# Designing a minibinder against plant protein-ribulosamine 3-kinase

The target is the chloroplastic protein-ribulosamine 3-kinase of flowering plants (Mesangiospermae). All structures and outcomes on this page were computed, and none has been checked by experiment.

Target sequence: MLLLSSLKQTGVLDLRCLKGRLLVLRLCMKPKPSVSPSHTKQVGALPTGGSYIIMEFIDFGSRGSQAELGRKLAEMHKAGKSSKGFGFEVDNTIGSTPQINTWSSDWIEFYGEKRLGYQLKLLRDQYGDTAIYQKGYTLIQNMASLFENVVIEPCLLHGDLWSGNIAYDKNSEPVILDPACYYGHNEAEFGMSWCAGFGESFYNAYFKVMPKEEGFEKRRDLYLLYHYLNHYNLFGSGYRSSAMSIIDGYLRMLKA

Starting binder, the first template: GKPKKNVPIPPIPVKVMIKGRPVNLLILIVLEIDMDSPETDEELYQRAVRIAYELADEYARQRQ

Computed backbone of the complex, before any changes:
Amino acid sequence: MLLLSSLKQTGVLDLRCLKGRLLVLRLCMKPKPSVSPSHTKQVGALPTGGSYIIMEFIDFGSRGSQAELGRKLAEMHKAGKSSKGFGFEVDNTIGSTPQINTWSSDWIEFYGEKRLGYQLKLLRDQYGDTAIYQKGYTLIQNMASLFENVVIEPCLLHGDLWSGNIAYDKNSEPVILDPACYYGHNEAEFGMSWCAGFGESFYNAYFKVMPKEEGFEKRRDLYLLYHYLNHYNLFGSGYRSSAMSIIDGYLRMLKA
Amino acid sequence: GKPKKNVPIPPIPVKVMIKGRPVNLLILIVLEIDMDSPETDEELYQRAVRIAYELADEYARQRQ
């Protein structure tokens, strides 16, 4: 009961609890009063075994300002605080992969164990990929120096921010959809940037509100890595080379 | 019996026409396959994409 209720809230309604304060971007796909979009329109069994879900979603508009998106996202990160550290009230999912959100006060430990490490275990168990597992754990054990001289505060993240989860309403206000929410390092929000379509105007507006920290560019690939590992887990070897290239690059840089 | 496993496929977006208007669908597929299936992930994905388009066409046809 509790997990089911939290899953629905996490998938649709997490930022509703912020109740529109602080110019926070809407996470929920709540309909206009005259229109009620359903997440699920049809479910069924496949003749060959398995199942499907068909959902309709309302694309209110395709036009909007990347600068406005960047500003509002930064305002969400700045305003979304946690007294419990890094994590979330419940475990959720990213795609169909479990996302473990047990609270921790140490970002490097949390990211290493609950994000990178979890995905690496799944790759070992599902694909027998001991090479990526061993190299990935070596990276985890040596990555702390990437965070030197950075103060890391928990920020409320969307957690799965790519172009398919970004829309604009009829007033051209940005809306972000289908979150995998948790409180983390704000830079982790950009882990799907390879398919998010963020340009210079987005980043300029974002960093005006949430200033860029030293080493941001060095850490960028580390945050892409979680998502490449998850894509490898879900979708197979087409994503392995991207994940391994990141790991190998860091191992060379860190001389590990 | 033969052991089975469920393979969730990435959500597949499909645009269809219903009553002359474009409708955006997101189709989530879970394939059930034999645990020892020789199919690659790419083969599974391509099969799911074909299934998704067939589901989308039927969904739209039913709602004309």

## 1. Leucine 31 to phenylalanine

This variant carried a single edit, leucine 31 to phenylalanine, near the end of the binder's third strand. It was predicted to be tolerated, leaving binding about where it was, and the template stayed unchanged. Leu31 had made only light contact with the target's Leu46 and Gly50. The model gave no dependable placement for Phe31, so its new contacts can't be read. A side chain at the margin of the interface probably has little to lose or gain from extra size.

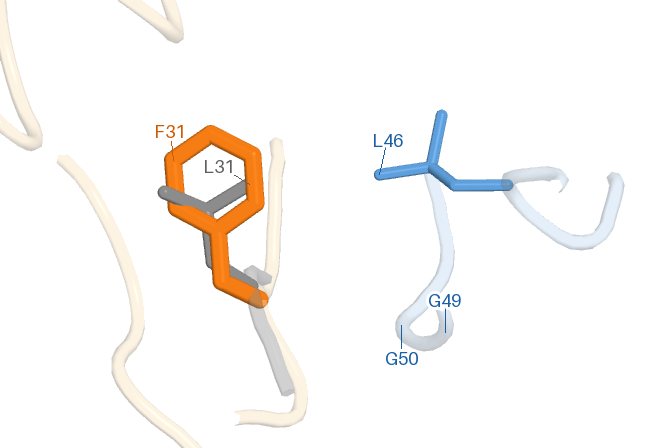
Close-up of leucine 31 to phenylalanine, with the old side chain in gray, the new one in orange and the target's Leu46, Gly49 and Gly50 in blue, the variant laid onto the earlier design's pose. In every panel, a dashed line is a polar contact in that particular model; the description keeps to bonds found in a majority of the models.

## 2. Leucine 25 to glutamate, with tyrosine 59 to phenylalanine

One edit fell on the third strand and the other on the binder's helix. Together they were predicted to weaken binding, and the template was kept. In the template, Leu25 packed against the target's Ile54 and Glu56. Tyr59 lay against Lys41, Gln42, Ile54 and Glu56, and also hydrogen-bonded to Glu56. The variant's pose was too uncertain to show what replaced these contacts. Glutamate would bring a negative charge towards Glu56, while phenylalanine lacks the hydroxyl needed for tyrosine's hydrogen bond; either could have contributed, and the pair doesn't separate them.

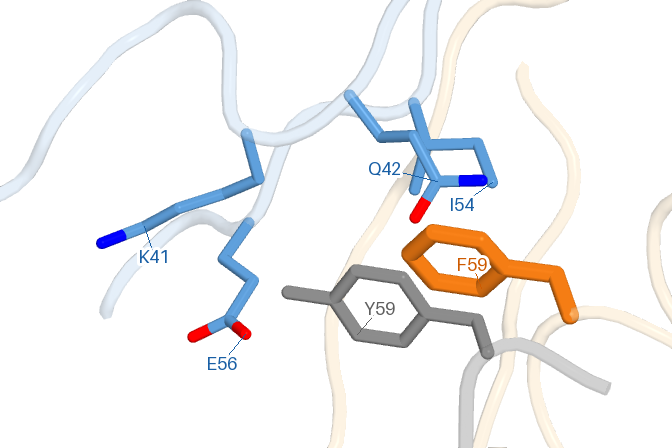
Close-up of tyrosine 59 to phenylalanine beside the target's Lys41, Gln42, Ile54 and Glu56, the variant laid onto the earlier design's pose.

## 3. Leucine 25 to alanine

Here position 25 was edited alone, leucine to alanine. The edit was predicted to be damaging, so Leu25 remained in the template. The leucine had covered the target's Ile54 and the nonpolar part of Glu56, whereas the alanine variant settled into no reliable pose. Alanine is too small to cover the same surface, which is the likely reason for the loss. With no second edit present, the effect belongs to this position.

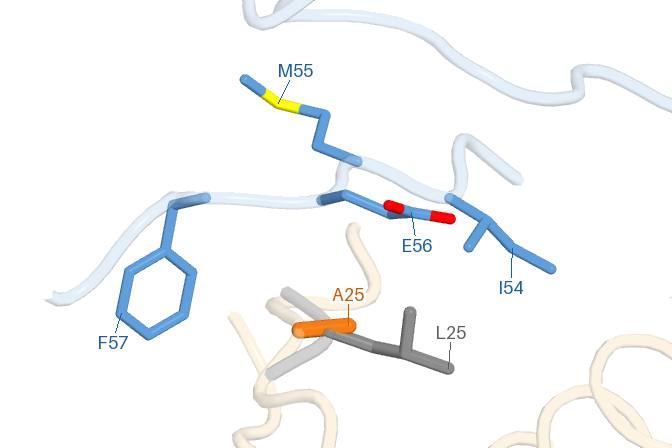
Close-up of leucine 25 to alanine with the target's Ile54, Met55, Glu56 and Phe57, the variant laid onto the earlier design's pose.

## 4. Leucine 26 to phenylalanine, with glutamine 62 to arginine

The first edit sat in the middle of the third strand, the second near the end of the helix. The pair was predicted to strengthen binding, and both edits were carried forward. Leu26 had packed on the target's Phe57; Phe26 kept that contact and added Trp162, Ser163 and Gly164, while the backbone hydrogen bond to Met55 was unchanged. Gln62 had only grazed Gln42, and Arg62 made no steady contact. Asn6 also gained a backbone hydrogen bond to Ser241. The wider aromatic surface of Phe26 is the more visible explanation, though the edits were not tested apart.

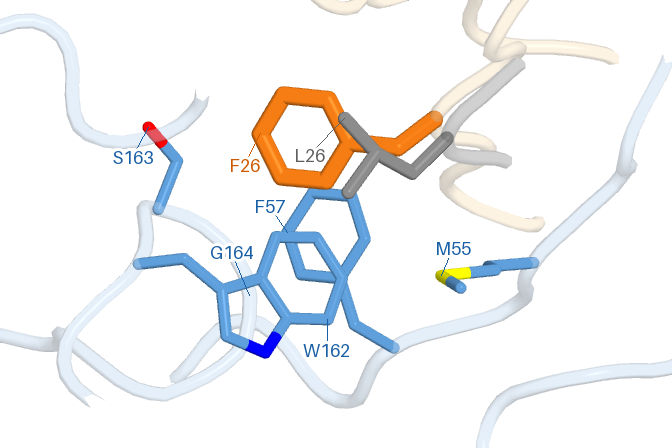
Close-up of leucine 26 to phenylalanine with the target's Met55, Phe57, Trp162, Ser163 and Gly164, the old binder laid onto the new pose.

## 5. Leucine 28 to phenylalanine

Two residues along the same strand, leucine 28 was changed to phenylalanine with nothing else altered. The edit was predicted to boost binding by a large margin, and Phe28 joined the template. Leu28 had packed on the target's Met55. Phe28 held that contact and added Ile53, Trp162 and Trp194, with the backbone hydrogen bond to Ile53 still in place. A large aromatic ring probably suits this tryptophan-lined part of the target better than a leucine does.

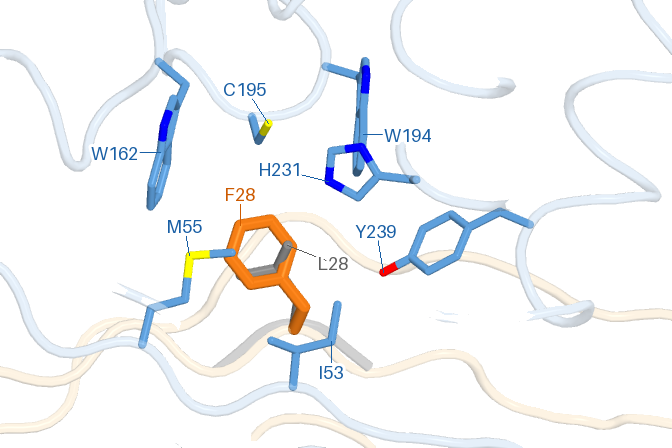
Close-up of leucine 28 to phenylalanine with the target's Ile53, Met55, Trp162, Trp194, Cys195, His231 and Tyr239.

## 6. Valine 23 to glutamate, with leucine 55 to isoleucine

Valine 23 opened the contacting stretch of the third strand, and leucine 55 sat on the helix. The two edits were predicted to diminish binding severely, and neither was kept. Val23 had packed on the target's Glu56; Glu23 instead placed a second negative charge near it. Ile55 held on to Tyr52 and even touched Ile54, but Tyr59 lost its hydrogen bond to Glu56. Repulsion between the two glutamates is a plausible cause, although the isoleucine can't be cleared.

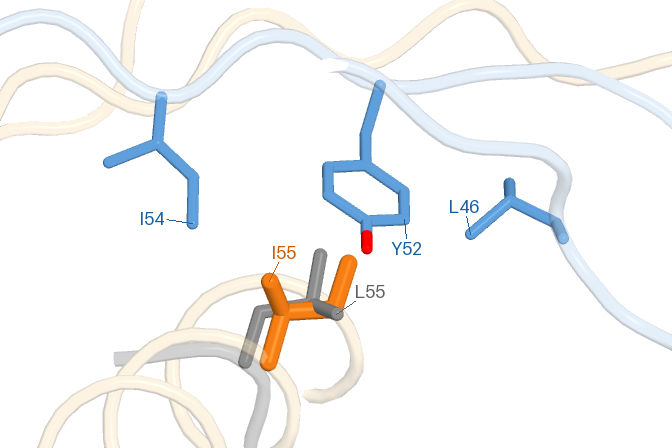
Close-up of leucine 55 to isoleucine with the target's Leu46, Tyr52 and Ile54.

## 7. Asparagine 6 to aspartate, with isoleucine 51 to phenylalanine

These edits lay on the first strand and at the start of the helix's contacting face. The combination was predicted to be advantageous, and both changes entered the template. Asp6 packed on the target's Gly238, where Asn6 had made only light contacts, and kept its backbone hydrogen bond to Ser241. Phe51 stayed on Leu46 and extended to Thr48, while the binder's Ile29 also came to rest on Leu46. The larger ring at 51 may have helped by covering more surface, but the gain can't be divided between the edits.

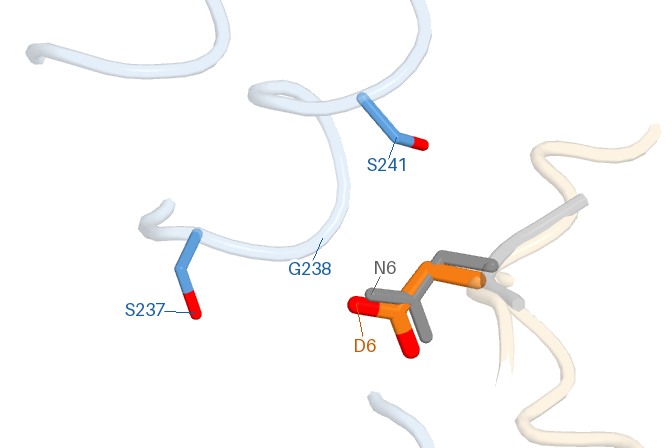
Close-up of asparagine 6 to aspartate with the target's Ser237, Gly238 and Ser241.

## 8. Lysine 15 to arginine

This single edit exchanged one positively charged residue for another on the second strand, away from the target. It was predicted to be strongly damaging, and Lys15 stayed. Neither side chain had a steady target contact. The one recorded loss was elsewhere, where Pro11 no longer packed on Trp162. That doesn't explain why so mild a swap should cost so much, and the contacts offer no better answer.

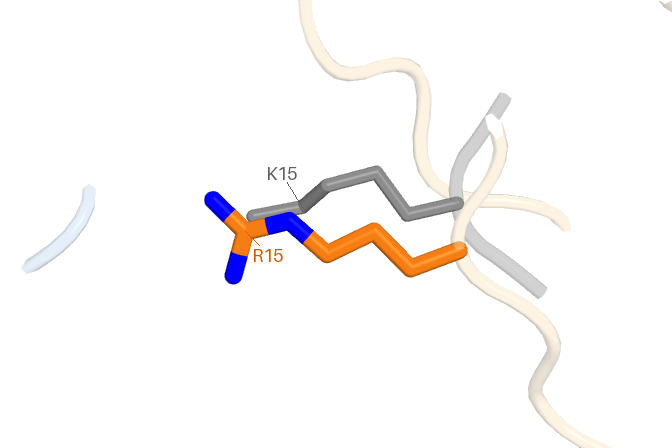
Close-up of lysine 15 to arginine, where no target residue is close enough to be drawn.

## 9. Asparagine 24 to glutamate, with phenylalanine 26 to isoleucine

Both edits were on the third strand, in positions whose backbones paired with the target. Binding was predicted to weaken greatly, and the template was retained. Asn24 had packed on the target's Phe57 and shared a backbone hydrogen bond with it. Phe26 had covered Phe57, Trp162, Ser163 and Gly164. No trustworthy pose emerged for the variant. Isoleucine offers less surface than phenylalanine, and glutamate puts a charge beside an aromatic residue, so either edit may be responsible.

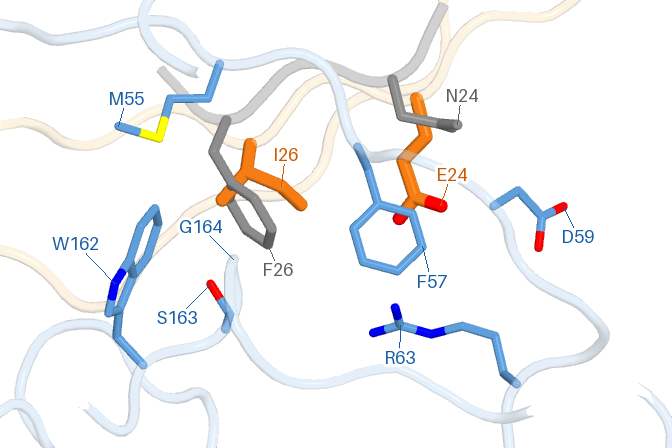
Close-up of phenylalanine 26 to isoleucine and asparagine 24 to glutamate with the target's Met55, Phe57, Asp59, Trp162, Ser163 and Gly164 among the residues drawn.

## 10. Aspartate 6 to proline, with leucine 55 to alanine

The edits returned to the first strand and the helix. As a pair they were predicted to be severely damaging, and the template did not change. Asp6 had packed on the target's Gly238 and formed a backbone hydrogen bond to Ser241; Leu55 had packed on Tyr52. The variant could not be placed with confidence. Proline is rigid and uncharged, and alanine leaves much less nonpolar surface, so both sites could plausibly have suffered.

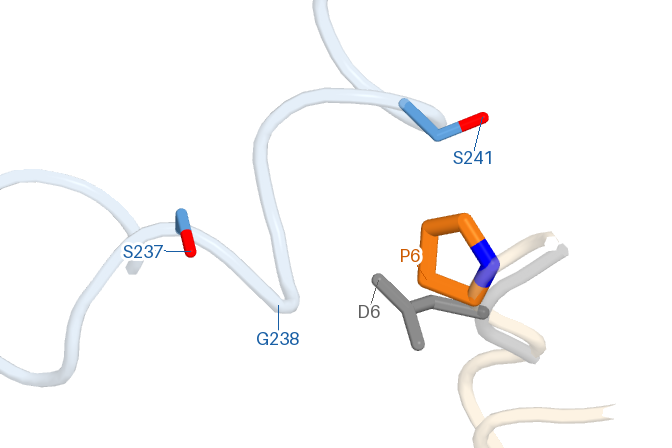
Close-up of aspartate 6 to proline with the target's Ser237, Gly238 and Ser241.

## 11. Phenylalanine 26 to tyrosine, with phenylalanine 28 to leucine

This variant altered both phenylalanines of the third strand. It was predicted to lose a great deal of binding, so both rings stayed. Phe26 had lain against the target's Phe57, Trp162, Ser163 and Gly164, and Phe28 against Ile53, Met55, Trp162, Trp194 and Cys195. The new pose was unreliable. Going back to leucine at 28 gave up the ring that had helped when introduced alone, which probably accounts for part of the loss; the added hydroxyl at 26 remains unjudged.

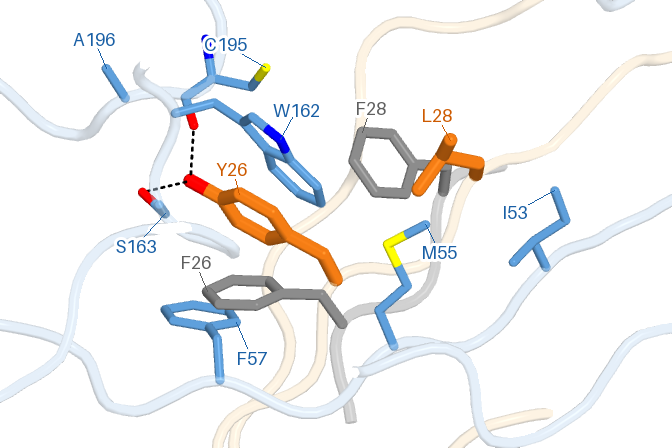
Close-up of phenylalanine 26 to tyrosine and phenylalanine 28 to leucine with the target's Ile53, Met55, Phe57, Trp162, Ser163 and Cys195 among the residues drawn.

## 12. Proline 11 to glycine, with isoleucine 29 to threonine

Proline 11 sat in a loop and isoleucine 29 on the third strand. Changing both was predicted to diminish binding sharply, and neither edit was adopted. Pro11 had packed on the target's Trp162 and Cys195, but Gly11 kept only a faint touch on Cys195. Thr29 still packed on Leu46. Phe51 gained Pro47, while Asp6 lost Gly238 and Pro8 lost Tyr239. Glycine has no side chain to cover the tryptophan, a likely part of the problem.

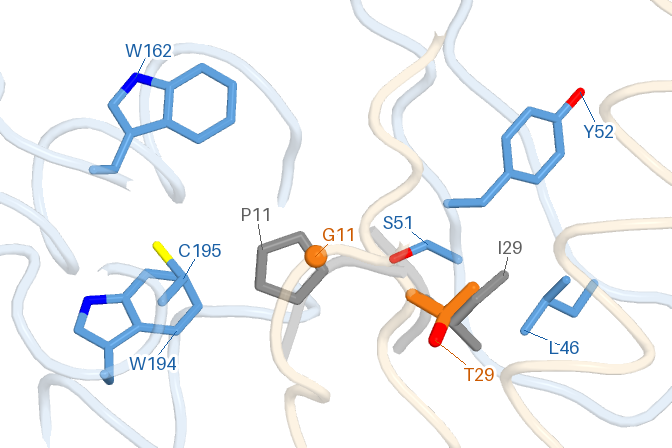
Close-up of isoleucine 29 to threonine and proline 11 to glycine with the target's Leu46, Ser51, Tyr52, Trp162, Trp194 and Cys195.

## 13. Isoleucine 27 to leucine, with phenylalanine 51 to isoleucine

One edit was on the third strand; the other restored the starting residue on the helix. The variant was predicted to bind less well, and the template held. Leu27 packed on the target's Ile54 just as Ile27 had. Ile51 kept Leu46 but lost Thr48, and contacts from Pro11 to Trp162 and from Ile29 to Leu46 also disappeared. The smaller side chain at 51 may explain some of this, without ruling out an effect from 27.

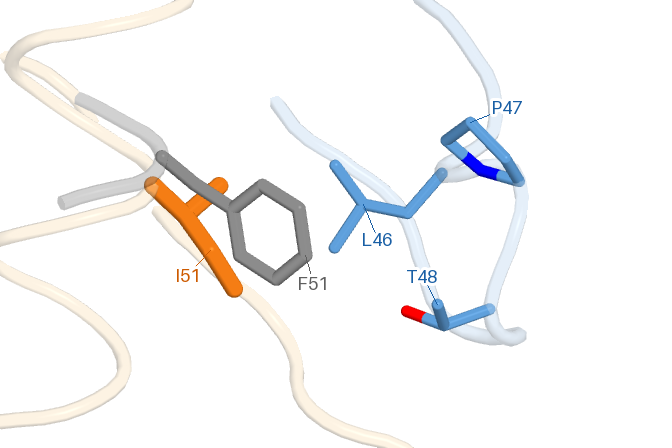
Close-up of phenylalanine 51 to isoleucine with the target's Leu46, Pro47 and Thr48.

## 14. Isoleucine 29 to glutamate, with leucine 55 to tyrosine

Again the third strand and the helix were edited together. The result was predicted to be heavily damaging, and the template was left alone. Ile29 had packed on the target's Leu46 and Leu55 on Tyr52, but the variant yielded no pose firm enough to compare. Placing a charged glutamate against a leucine is unfavorable in general and may have mattered here. The contribution of the bulkier Tyr55 is unknown.

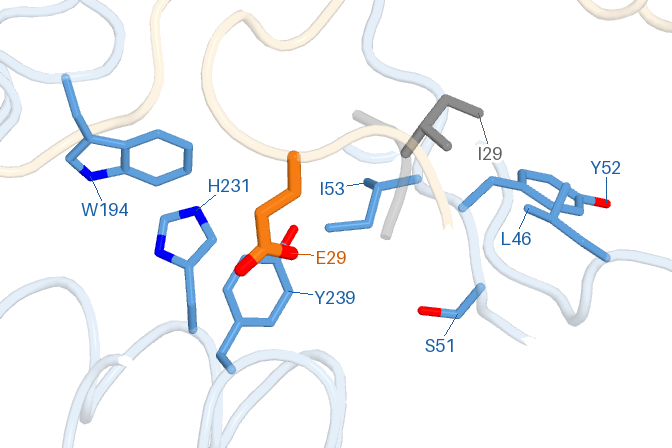
Close-up of isoleucine 29 to glutamate with the target's Leu46, Ser51, Tyr52, Ile53, Trp194, His231 and Tyr239, the variant laid onto the earlier design's pose.

## 15. Phenylalanine 26 to leucine, with phenylalanine 28 to isoleucine

Both strand phenylalanines were replaced by aliphatic residues. This was predicted to weaken binding by a wide margin, and the template kept its rings. The side chains had shared the target's Trp162, with Phe26 also covering Phe57 and Phe28 reaching Met55 and Trp194. The variant's own arrangement was unclear. Losing two aromatic surfaces at once is the probable cause, though the share due to each is not known.

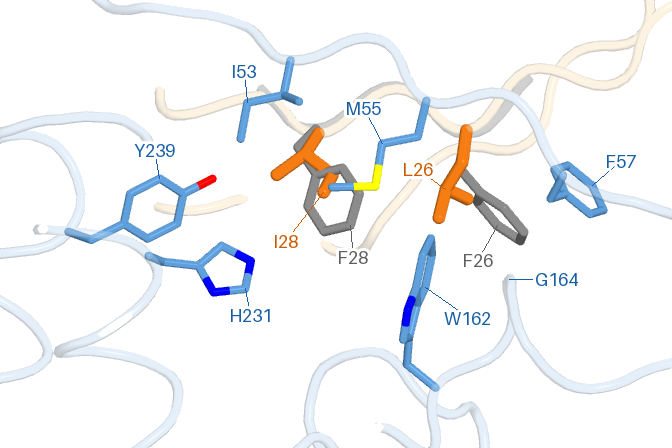
Close-up of phenylalanine 28 to isoleucine and phenylalanine 26 to leucine with the target's Ile53, Met55, Phe57, Trp162, Gly164, His231 and Tyr239, the variant laid onto the earlier design's pose.

## 16. Leucine 25 to glutamine, with phenylalanine 51 to tyrosine

Each edit introduced a more polar side chain, one on the third strand and one on the helix. Together they were predicted to be strongly damaging, and both were dropped. Leu25 had packed on the target's Ile54 and Glu56, and Phe51 on Leu46 and Thr48. The variant's contacts could not be assigned. Glutamine is a poorer partner than leucine for a nonpolar surface, a reasonable suspect; whether the hydroxyl of Tyr51 also hurt is open.

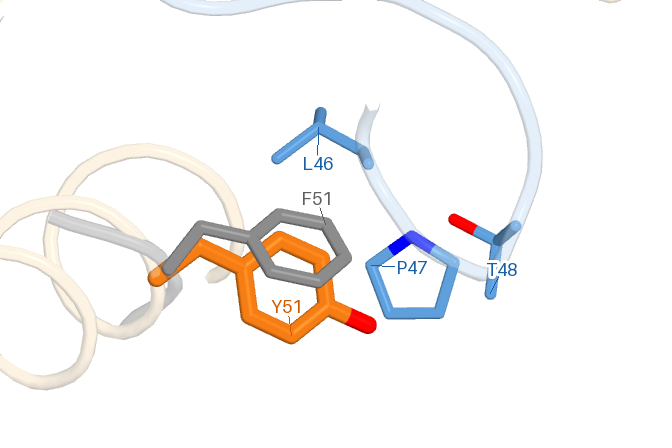
Close-up of phenylalanine 51 to tyrosine with the target's Leu46, Pro47 and Thr48, the variant laid onto the earlier design's pose.

## 17. Proline 11 to tryptophan

The loop proline was edited alone, this time to the largest natural side chain. The edit was predicted to be severely damaging, and Pro11 stayed. It had packed compactly on the target's Trp162 and Cys195, while Trp11 had no dependable position. The site probably lacks room for so much bulk.

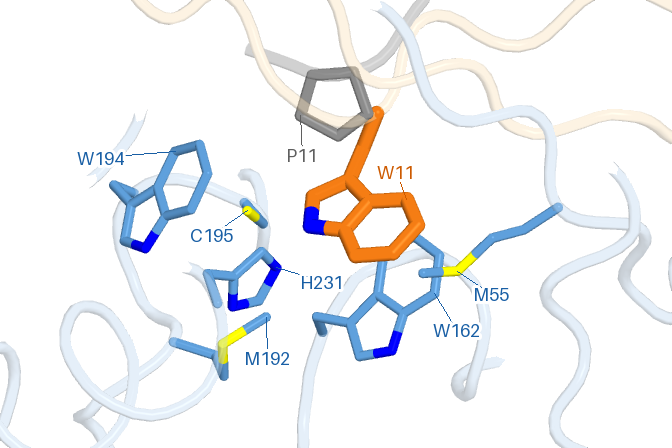
Close-up of proline 11 to tryptophan with the target's Met55, Trp162, Met192, Trp194, Cys195 and His231, the variant laid onto the earlier design's pose.

## The final design

The best design was the template formed in the seventh variant. It differed from the start by Asp6, Phe26, Phe28, Phe51 and Arg62, and was predicted to bind much more strongly.

Final binder: GKPKKDVPIPPIPVKVMIKGRPVNLFIFIVLEIDMDSPETDEELYQRAVRFAYELADEYARRRQ

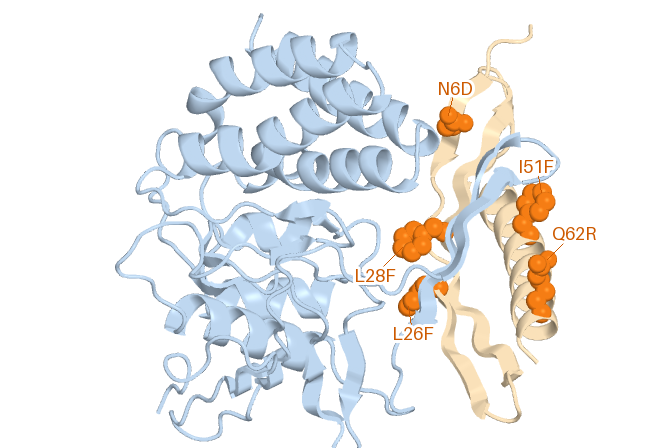
The whole final complex, with the target in pale blue, the binder in pale orange and the side chains that differ from the start shown as orange spheres.

## What this target wants from a binder

The predictions favor a third strand that pairs with the target's edge, where the backbones of Asn24, Phe26, Phe28 and Val30 meet Phe57, Met55, Ile53 and Ser51. Position 28 wants a large aromatic ring against Trp162 and Trp194; this is the clearest lesson, since phenylalanine helped there on its own. Phenylalanine also looks best at 26, although every test there included another edit.

Position 25 needs a nonpolar side chain of leucine's size over Ile54 and Glu56: alanine alone was harmful, and glutamate and glutamine failed in company. Near Glu56, added negative charge is best avoided, and Tyr59, with its hydrogen bond to that residue, is worth keeping. Position 11 favors compact proline: tryptophan alone was costly, and glycine did poorly alongside another edit.

On the helix, phenylalanine at 51 and leucine at 55 are the favored choices, but neither was isolated. The same caution covers aspartate at 6 and isoleucine at 29. Position 31 tolerated phenylalanine, so it offers some freedom. Lysine 15 is a warning that a residue without target contacts can still matter in the predictions, for reasons the contacts don't reveal.